Single replacements in a nanobody against a Shewanella DUF1904 protein

The target was a DUF1904 domain-containing protein from Shewanella.

Target sequence: MPHIRVSGIPEAAVATLSIDLLKALADICQAKPESFILDWINSNSYRDGDQIKDIAQVEVLWFPKDPETHHRAQTVIREALLKVYPGLKHVIVMFRELEPSTYYKDGQHY

Starting nanobody, numbered sequentially along the chain: EVQLVESGGGVVQPGGSLRLSCVASRIDVSKDNMAWYRQTPGNQRDWLATILRNGATDYADSVKGRFTVSRDNAKNTVYLQMNSLRPEDTALYYCRDLNGDYWGQGTLVTVSS

A model of the two together, with the target as the first chain:
Amino acid sequence: MPHIRVSGIPEAAVATLSIDLLKALADICQAKPESFILDWINSNSYRDGDQIKDIAQVEVLWFPKDPETHHRAQTVIREALLKVYPGLKHVIVMFRELEPSTYYKDGQHY
Amino acid sequence: EVQLVESGGGVVQPGGSLRLSCVASRIDVSKDNMAWYRQTPGNQRDWLATILRNGATDYADSVKGRFTVSRDNAKNTVYLQMNSLRPEDTALYYCRDLNGDYWGQGTLVTVSS
Repeated sequence: MPHIRVSGIPEAAVATLSIDLLKALADICQAKPESFILDWINSNSYRDGDQIKDIAQVEVLWFPKDPETHHRAQTVIREALLKVYPGLKHVIVMFRELEPSTYYKDGQHY
Repeated sequence: EVQLVESGGGVVQPGGSLRLSCVASRIDVSKDNMAWYRQTPGNQRDWLATILRNGATDYADSVKGRFTVSRDNAKNTVYLQMNSLRPEDTALYYCRDLNGDYWGQGTLVTVSS
């Protein structure tokens, strides 16, 4: 059920990320890697009329986790991103808390 | 491997009470979101109650006011206190680890006169 959305890097880099990143995150969460979905988000970001090309943005949507888990997950995400796309100036990781009672899979909520 | 083991099921008369236990191993329930479900033969599992890692709880309308979910982190155990039981509460009761998506084996509750 964790959803990981990445923008600011090429699609091929996100496909490369998917090889090991989801297994590492599943281990941190005591979860199964097949419960994770990694999406590439095609977007253009701007500041002062110029396109930003050196900032990666990662949004993680998951059920409530403790602060230690957030810190470990962002560390693993940041390191993986820098490995697949080393030209990044900044890596931003945001966590969004999902409520199980409003998260449906195949017609039933969690 | 993660294990969830339910216990405390049995036969009880209408209006009675039972407390179900779910003992976890190889996961830490204090860091997890836990839920109770029940299933009757030929039907899908129905959600009953959730307890989030921060202690917040939520209940299905069919059991709200009668059932209470709680947790004892020192015992790595989740409970379902069931009061004012009715014949329609007869089912196999499961606990579920929502983060890891693990299920227990279930414990049978029979409510009959």

Every structure and outcome described here was predicted by computer, and none was tested in the laboratory.

Trial 1 made the replacement N99T in CDR3, and the variant ranked far worse than the starting design. N99 had lightly brushed the target's M1, C29, A31, F63, P64 and K65, and with threonine there the nanobody could not be placed reliably. Threonine branches right next to the backbone, which may have been awkward among so many neighbours. The starting design remained the template, the design on which the next replacement was made.

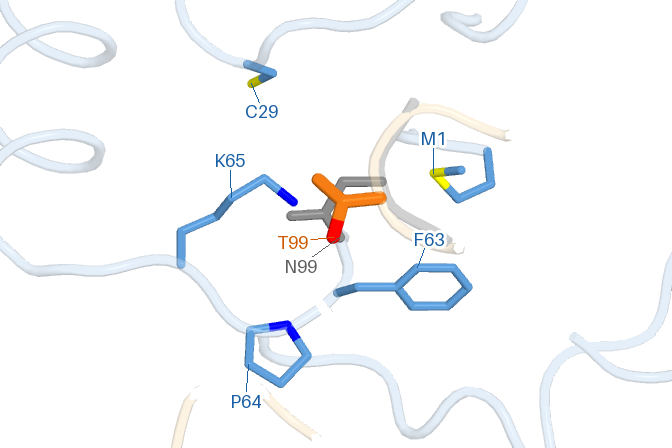
N99T laid onto the earlier pose near target M1, C29, F63, P64 and K65, with the old side chain gray, the new one orange and target residues blue. Dashes in these pictures mark polar contacts in a single prediction; the text follows the consensus of the predictions, so the two can differ.

In trial 2, N33L in CDR1 left computed binding about level. Asparagine had hydrogen-bonded to the backbone of target P64, whereas leucine, whose side chain cannot make such a bond, rested against P64 and P100. Elsewhere, the binder's R26 backbone and N99 gained hydrogen bonds to target Q30 and K65, respectively, while its K31 lost a salt bridge to target E68 and its L52 and R53 lost some packing. The gains and losses seem to have cancelled, and the template kept N33.

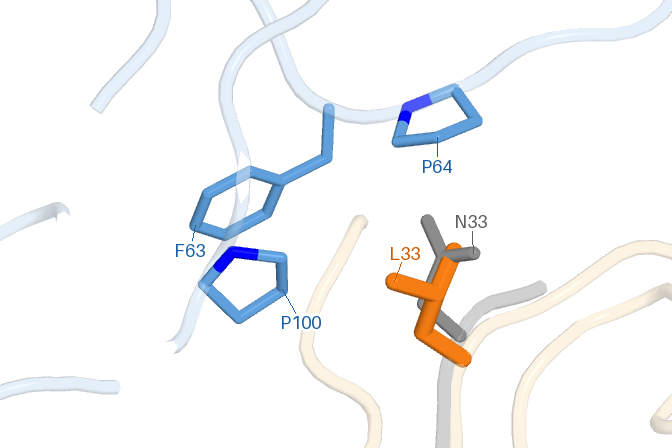
N33L beside target F63, P64 and P100.

Trial 3 introduced D101R in CDR3, with a strongly negative predicted effect. D101 had made a hydrogen bond to target K32 through its backbone, and the variant gave no trustworthy complex. A backbone bond can in principle survive a change of side chain, but this one reversed a charge close to a lysine, so repulsion and added bulk are plausible causes. The replacement was dropped.

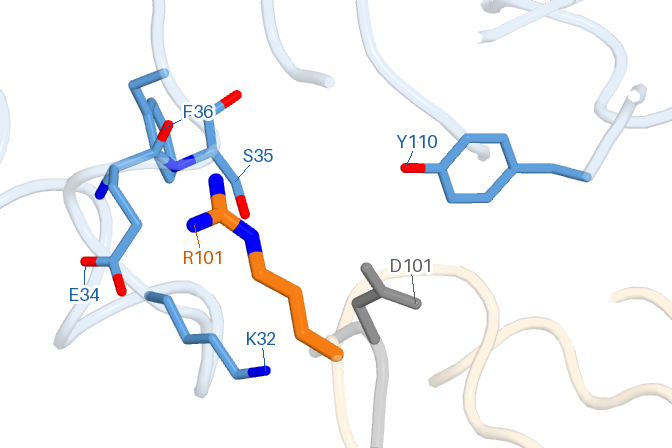
D101R laid onto the earlier pose, with target K32, E34, S35, F36 and Y110.

The variant in trial 4, G100Y in CDR3, was expected to be a much weaker binder. Glycine had just grazed the target's Q30, A31 and K32, and with tyrosine the binding arrangement became uncertain. A glycine with few contacts can look like spare room, yet it may be what lets a loop turn tightly or approach a surface closely. A large ring could have interfered with either, and G100 stayed.

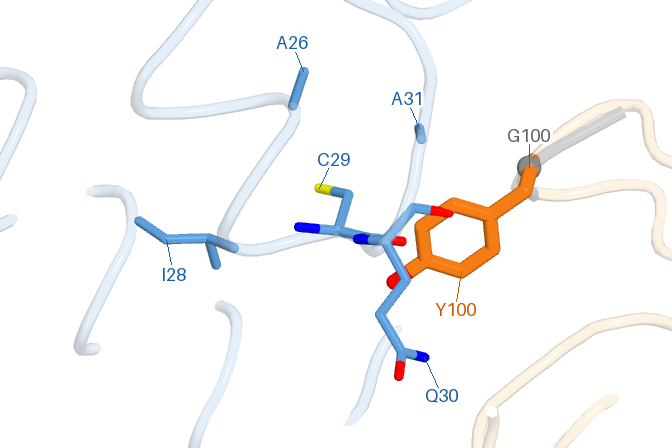
G100Y laid onto the earlier pose, with target A26, I28, C29, Q30 and A31.

With L52F in CDR2, in trial 5, computed binding went down sharply. Leucine had lain against target P100, while the phenylalanine variant had no dependable position on the target. Both side chains are hydrophobic, which points to the size or rigid shape of the ring as the likely difficulty. The template was unchanged.

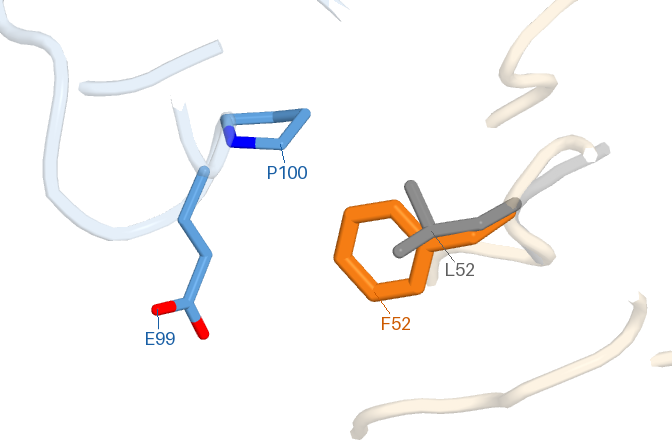
L52F laid onto the earlier pose near target E99 and P100.

Trial 6 made N99D in CDR3, and the design ranked better. Where asparagine had made only glancing contacts, aspartate formed a salt bridge with target K65. Binder D32 also gained a hydrogen bond to target Q30, although binder K31 lost its salt bridge to target E68. Aspartate has almost the shape of asparagine, so it probably supplied a complementary charge without the problem of fit suspected for threonine. The N99D design became the template.

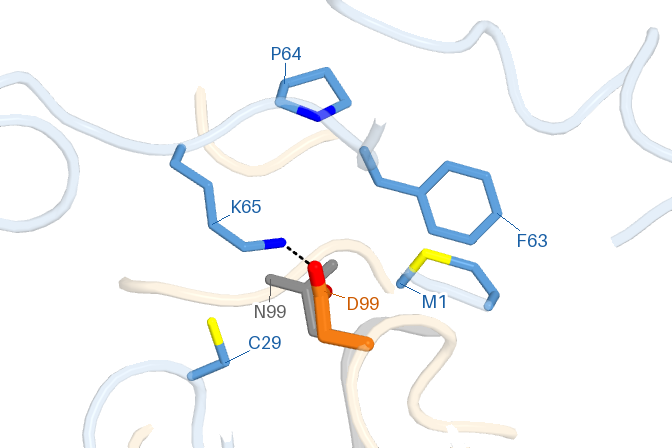
N99D among target M1, C29, F63, P64 and K65.

In trial 7, the predicted effect of I27D in CDR1 was negative. Isoleucine had leaned on target Q30, but aspartate found no lasting partner. Binder D28 and D32 both lost their hydrogen bonds to Q30, while binder R26 gained one, and binder R53 no longer lay against target P64. The hydrophobic side chain may have helped hold CDR1 in shape, which would explain why the changes spread to its neighbours. I27 was retained.

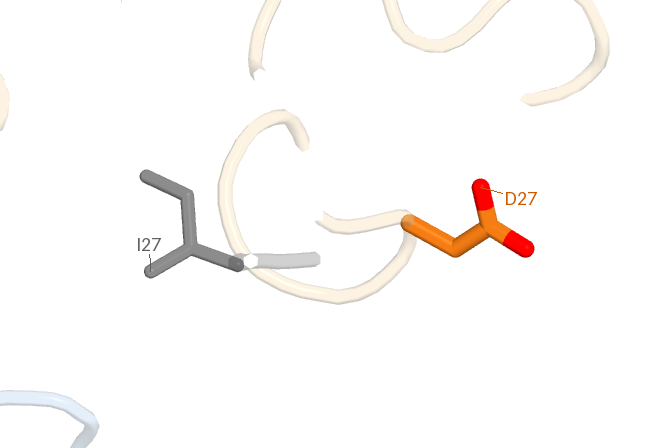
I27D, with the old binder laid onto the new pose and no target residue near enough to be drawn.

Trial 8 placed L98F in CDR3, and computed binding went down a long way. Phenylalanine touched the same target residues as leucine had, F63, P100 and Y110, and the only loss was the contact between binder L52 and target P100. These contacts do not account for so large a drop, though a ring may have fitted this hydrophobic patch less comfortably. The template kept its leucine.

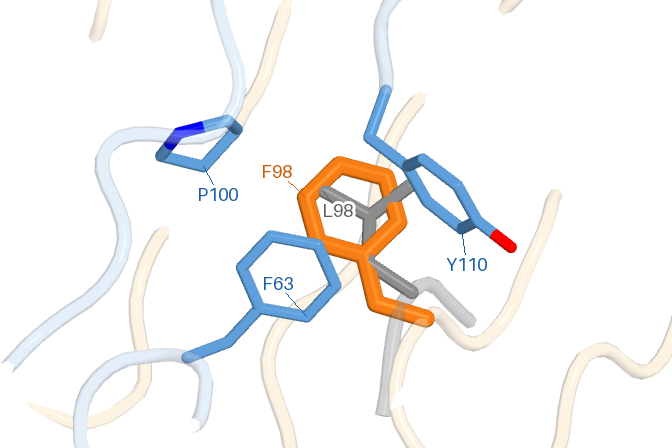
L98F with target F63, P100 and Y110.

Trial 9 repeated L52F in CDR2, now alongside D99, and it ranked far worse than the template. Leucine had sat against both P64 and P100 of the target, and once more phenylalanine left the complex poorly defined. The same result in two backgrounds strengthened the inference that the space by these prolines suited the smaller side chain. L52 stayed.

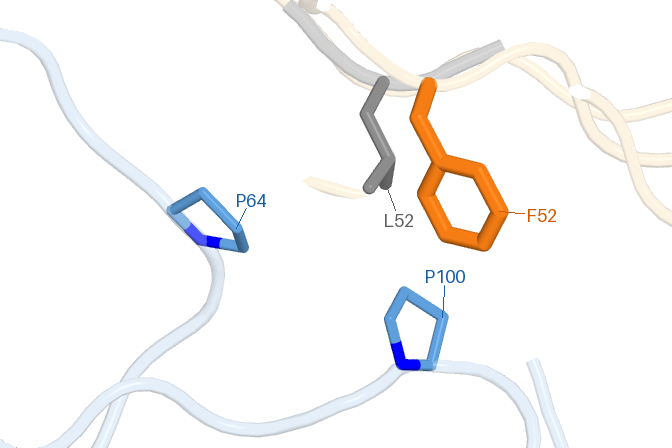
L52F near target P64 and P100.

For Y102F at the end of CDR3, in trial 10, the predicted effect was neutral. Either ring lay against target K32, and the other contacts were unchanged. The long hydrocarbon stem of lysine can pack well with an aromatic ring, so the tyrosine hydroxyl appeared to add little. The replacement was not carried forward.

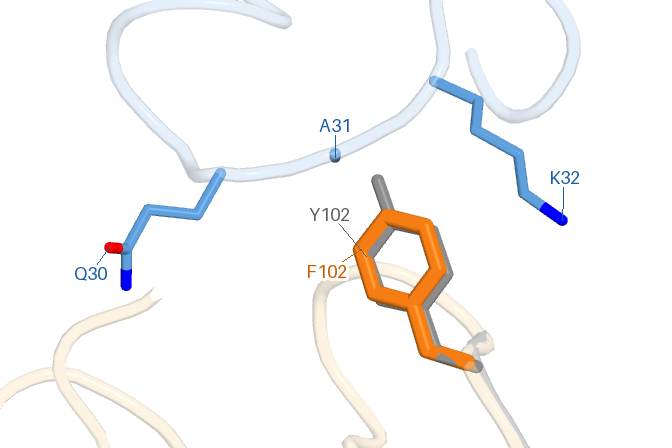
Y102F beside target Q30, A31 and K32.

The variant in trial 11, R53Y in CDR2, was expected to be a stronger binder. Tyrosine covered target P64, K65 and D66 as arginine had, and added a hydrogen bond to the K65 backbone, one that arginine had made in the starting design but not in this template. Binder K31 gained a salt bridge to target D66, while binder D101 lost its backbone bond to target K32. The benefit could have come from the new contacts or from removing a positive charge near target K65. The template now carried R53Y/N99D.

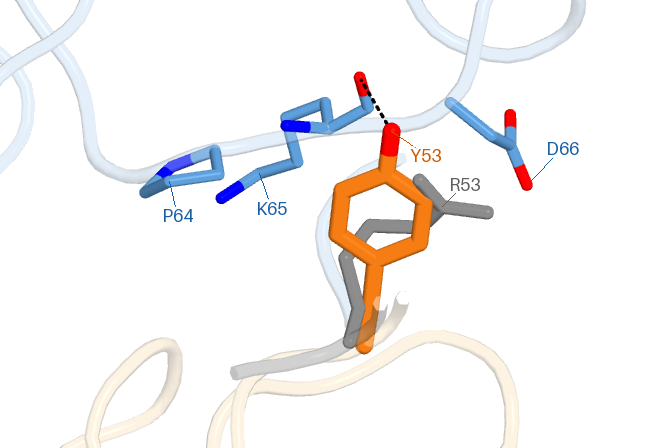
R53Y with target P64, K65 and D66.

Trial 12 introduced G100D in CDR3, and computed binding went down. Glycine had skimmed target Q30, A31, K32 and S35, whereas aspartate pressed against A31. An alanine methyl group offers nothing to a charged side chain, and the new acid also sat between the binder's own D99 and D101. Since uncharged tyrosine had also done badly here, the simplest reading was that this position needed the smallness or flexibility of glycine. The template kept G100.

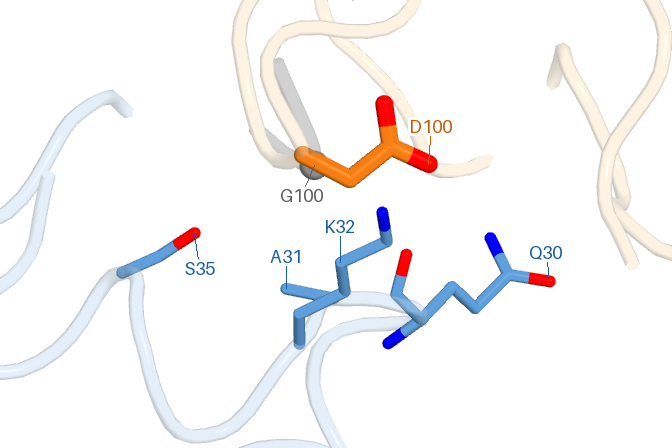
G100D near target Q30, A31, K32 and S35.

In trial 13, D28N in CDR1 ranked about level with the template. Both residues hydrogen-bonded to target Q30 through their backbone, which probably explains why removing the side-chain charge mattered so little. D28 was left in place.

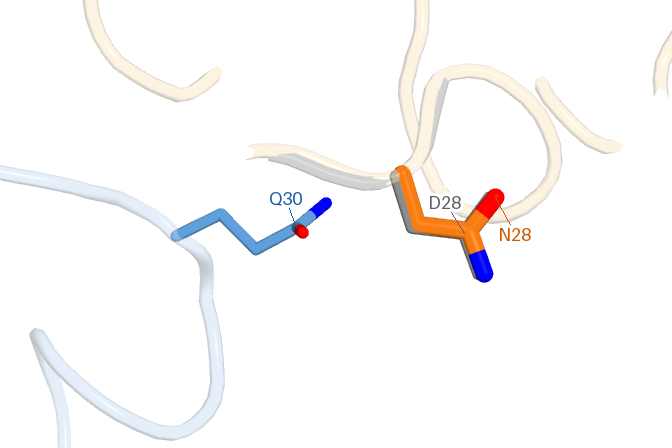
D28N beside target Q30.

Trial 14 made Y53N in CDR2, and the variant was expected to bind about as well as the template. Asparagine kept the contact with target P64 but gave up the packing against K65 and D66 and the bond to the K65 backbone. Binder K31 lost its salt bridge to target D66 and came close to the like-charged target R72. These losses make the level result hard to explain from contacts. It suggested that the earlier gain at position 53 owed more to removing arginine than to adding a ring. Y53 remained in the template.

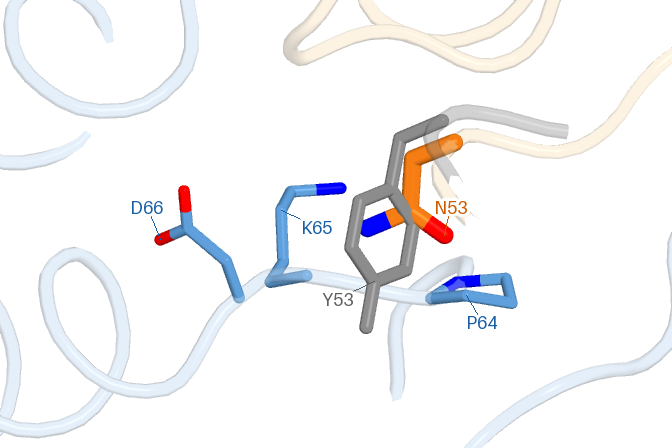
Y53N with target P64, K65 and D66.

With D99E in CDR3, in trial 15, computed binding hardly moved. Glutamate preserved the salt bridge to target K65, and the backbone of binder G100 gained a hydrogen bond to target K32. Taken with the asparagine and threonine results, this implied that negative charge mattered more here than exact length. The template kept D99.

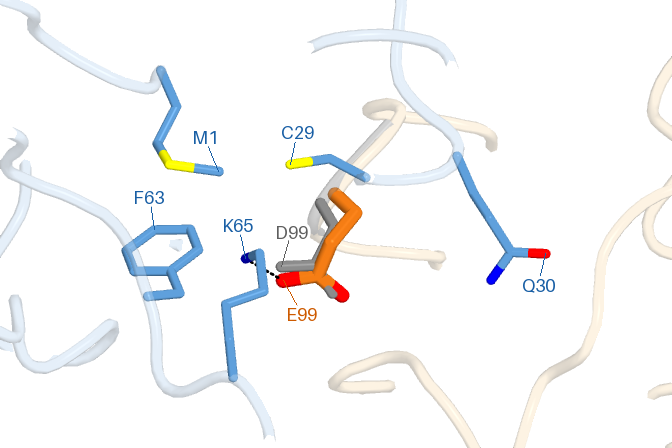
D99E among target M1, C29, Q30, F63 and K65.

Trial 16 introduced D32S in CDR1, with no clear predicted effect. Aspartate had both hydrogen-bonded to target Q30 and packed against it, while the smaller serine kept only the bond. Binder D101 also regained its backbone bond to target K32. Glutamine is uncharged, so a hydroxyl may have served it about as well as a carboxylate. The replacement was not adopted.

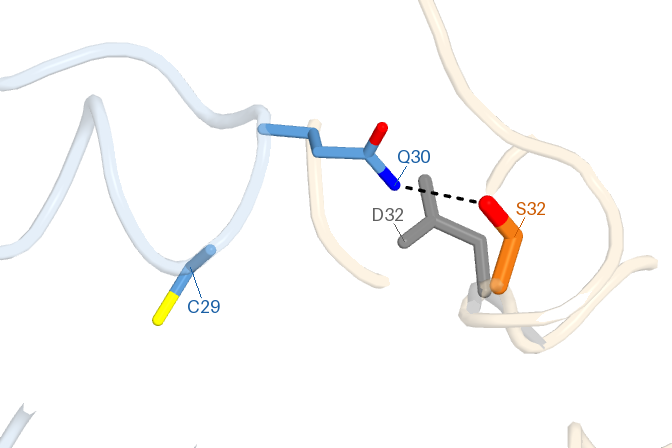
D32S near target C29 and Q30.

In trial 17, D28S in CDR1 ranked much the same as the template. The backbone hydrogen bond to target Q30 persisted, as it had with asparagine. Small polar side chains thus seemed interchangeable at this position, and D28 stayed.

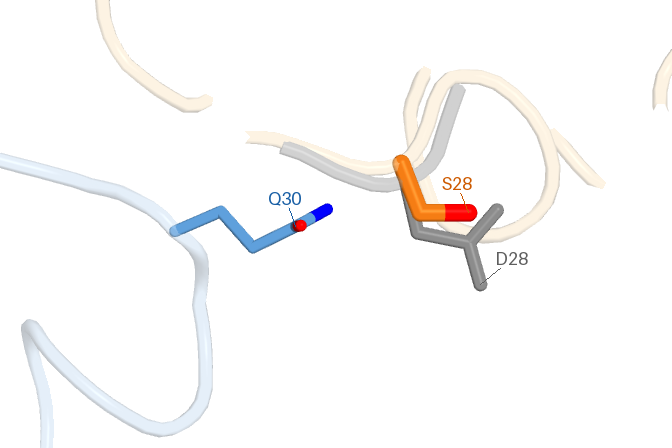
D28S beside target Q30.

Trial 18 repeated Y102F in CDR3, this time on the R53Y/N99D template, and computed binding held steady. Phenylalanine again rested on target K32 just as tyrosine did, supporting the view that the hydroxyl was dispensable. The template kept Y102.

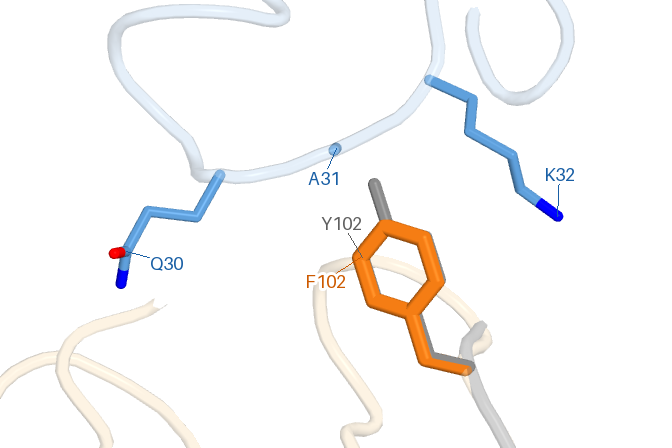
Y102F with target Q30, A31 and K32.

The best design overall was R53Y/N99D. It ranked far better than the starting nanobody, and its interface was predicted with confidence.

Final sequence: EVQLVESGGGVVQPGGSLRLSCVASRIDVSKDNMAWYRQTPGNQRDWLATILYNGATDYADSVKGRFTVSRDNAKNTVYLQMNSLRPEDTALYYCRDLDGDYWGQGTLVTVSS

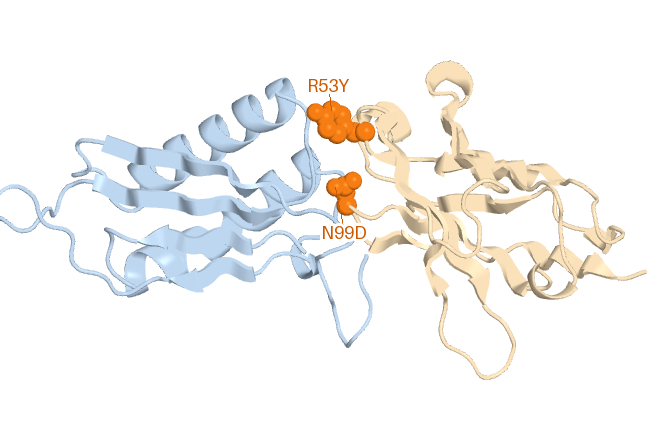
The whole final complex, with the target pale blue, the binder pale orange and the side chains from R53Y/N99D as orange spheres.

Against this target, the predictions favored a binder that complemented the loop from F63 to D66. That meant an acid at binder position 99 to pair with target K65, with aspartate and glutamate serving about equally, and an uncharged residue at position 53, where tyrosine improved on arginine and asparagine roughly matched tyrosine. They also favored leucine over phenylalanine at position 52, next to target P64, and at position 98, against target F63, P100 and Y110.

Along the target's Q30 to K32, the predictions favored keeping the binder's hydrophobic I27, its G100 and its D101. There was more freedom at positions 28 and 32, which accepted other small polar residues, and at 102, which accepted either ring tried. Position 33, by target P64, tolerated leucine as well as asparagine. In the final model, binder K31 also paired with target D66 and E68, binder R96 lay against target Y110, and the framework residues Q44, R45 and W47 met target Q108 and H109, but these positions were never varied, so their preferences remain unknown.

The changes to avoid, according to the predictions, were larger rings at binder positions 52 and 98, threonine at 99, a bulky or acidic side chain at 100, arginine at 101 and aspartate at 27. The favored pattern was to match the charge of target K65 while preserving the size and shape of the hydrophobic side chains and the glycine in the binder's loops.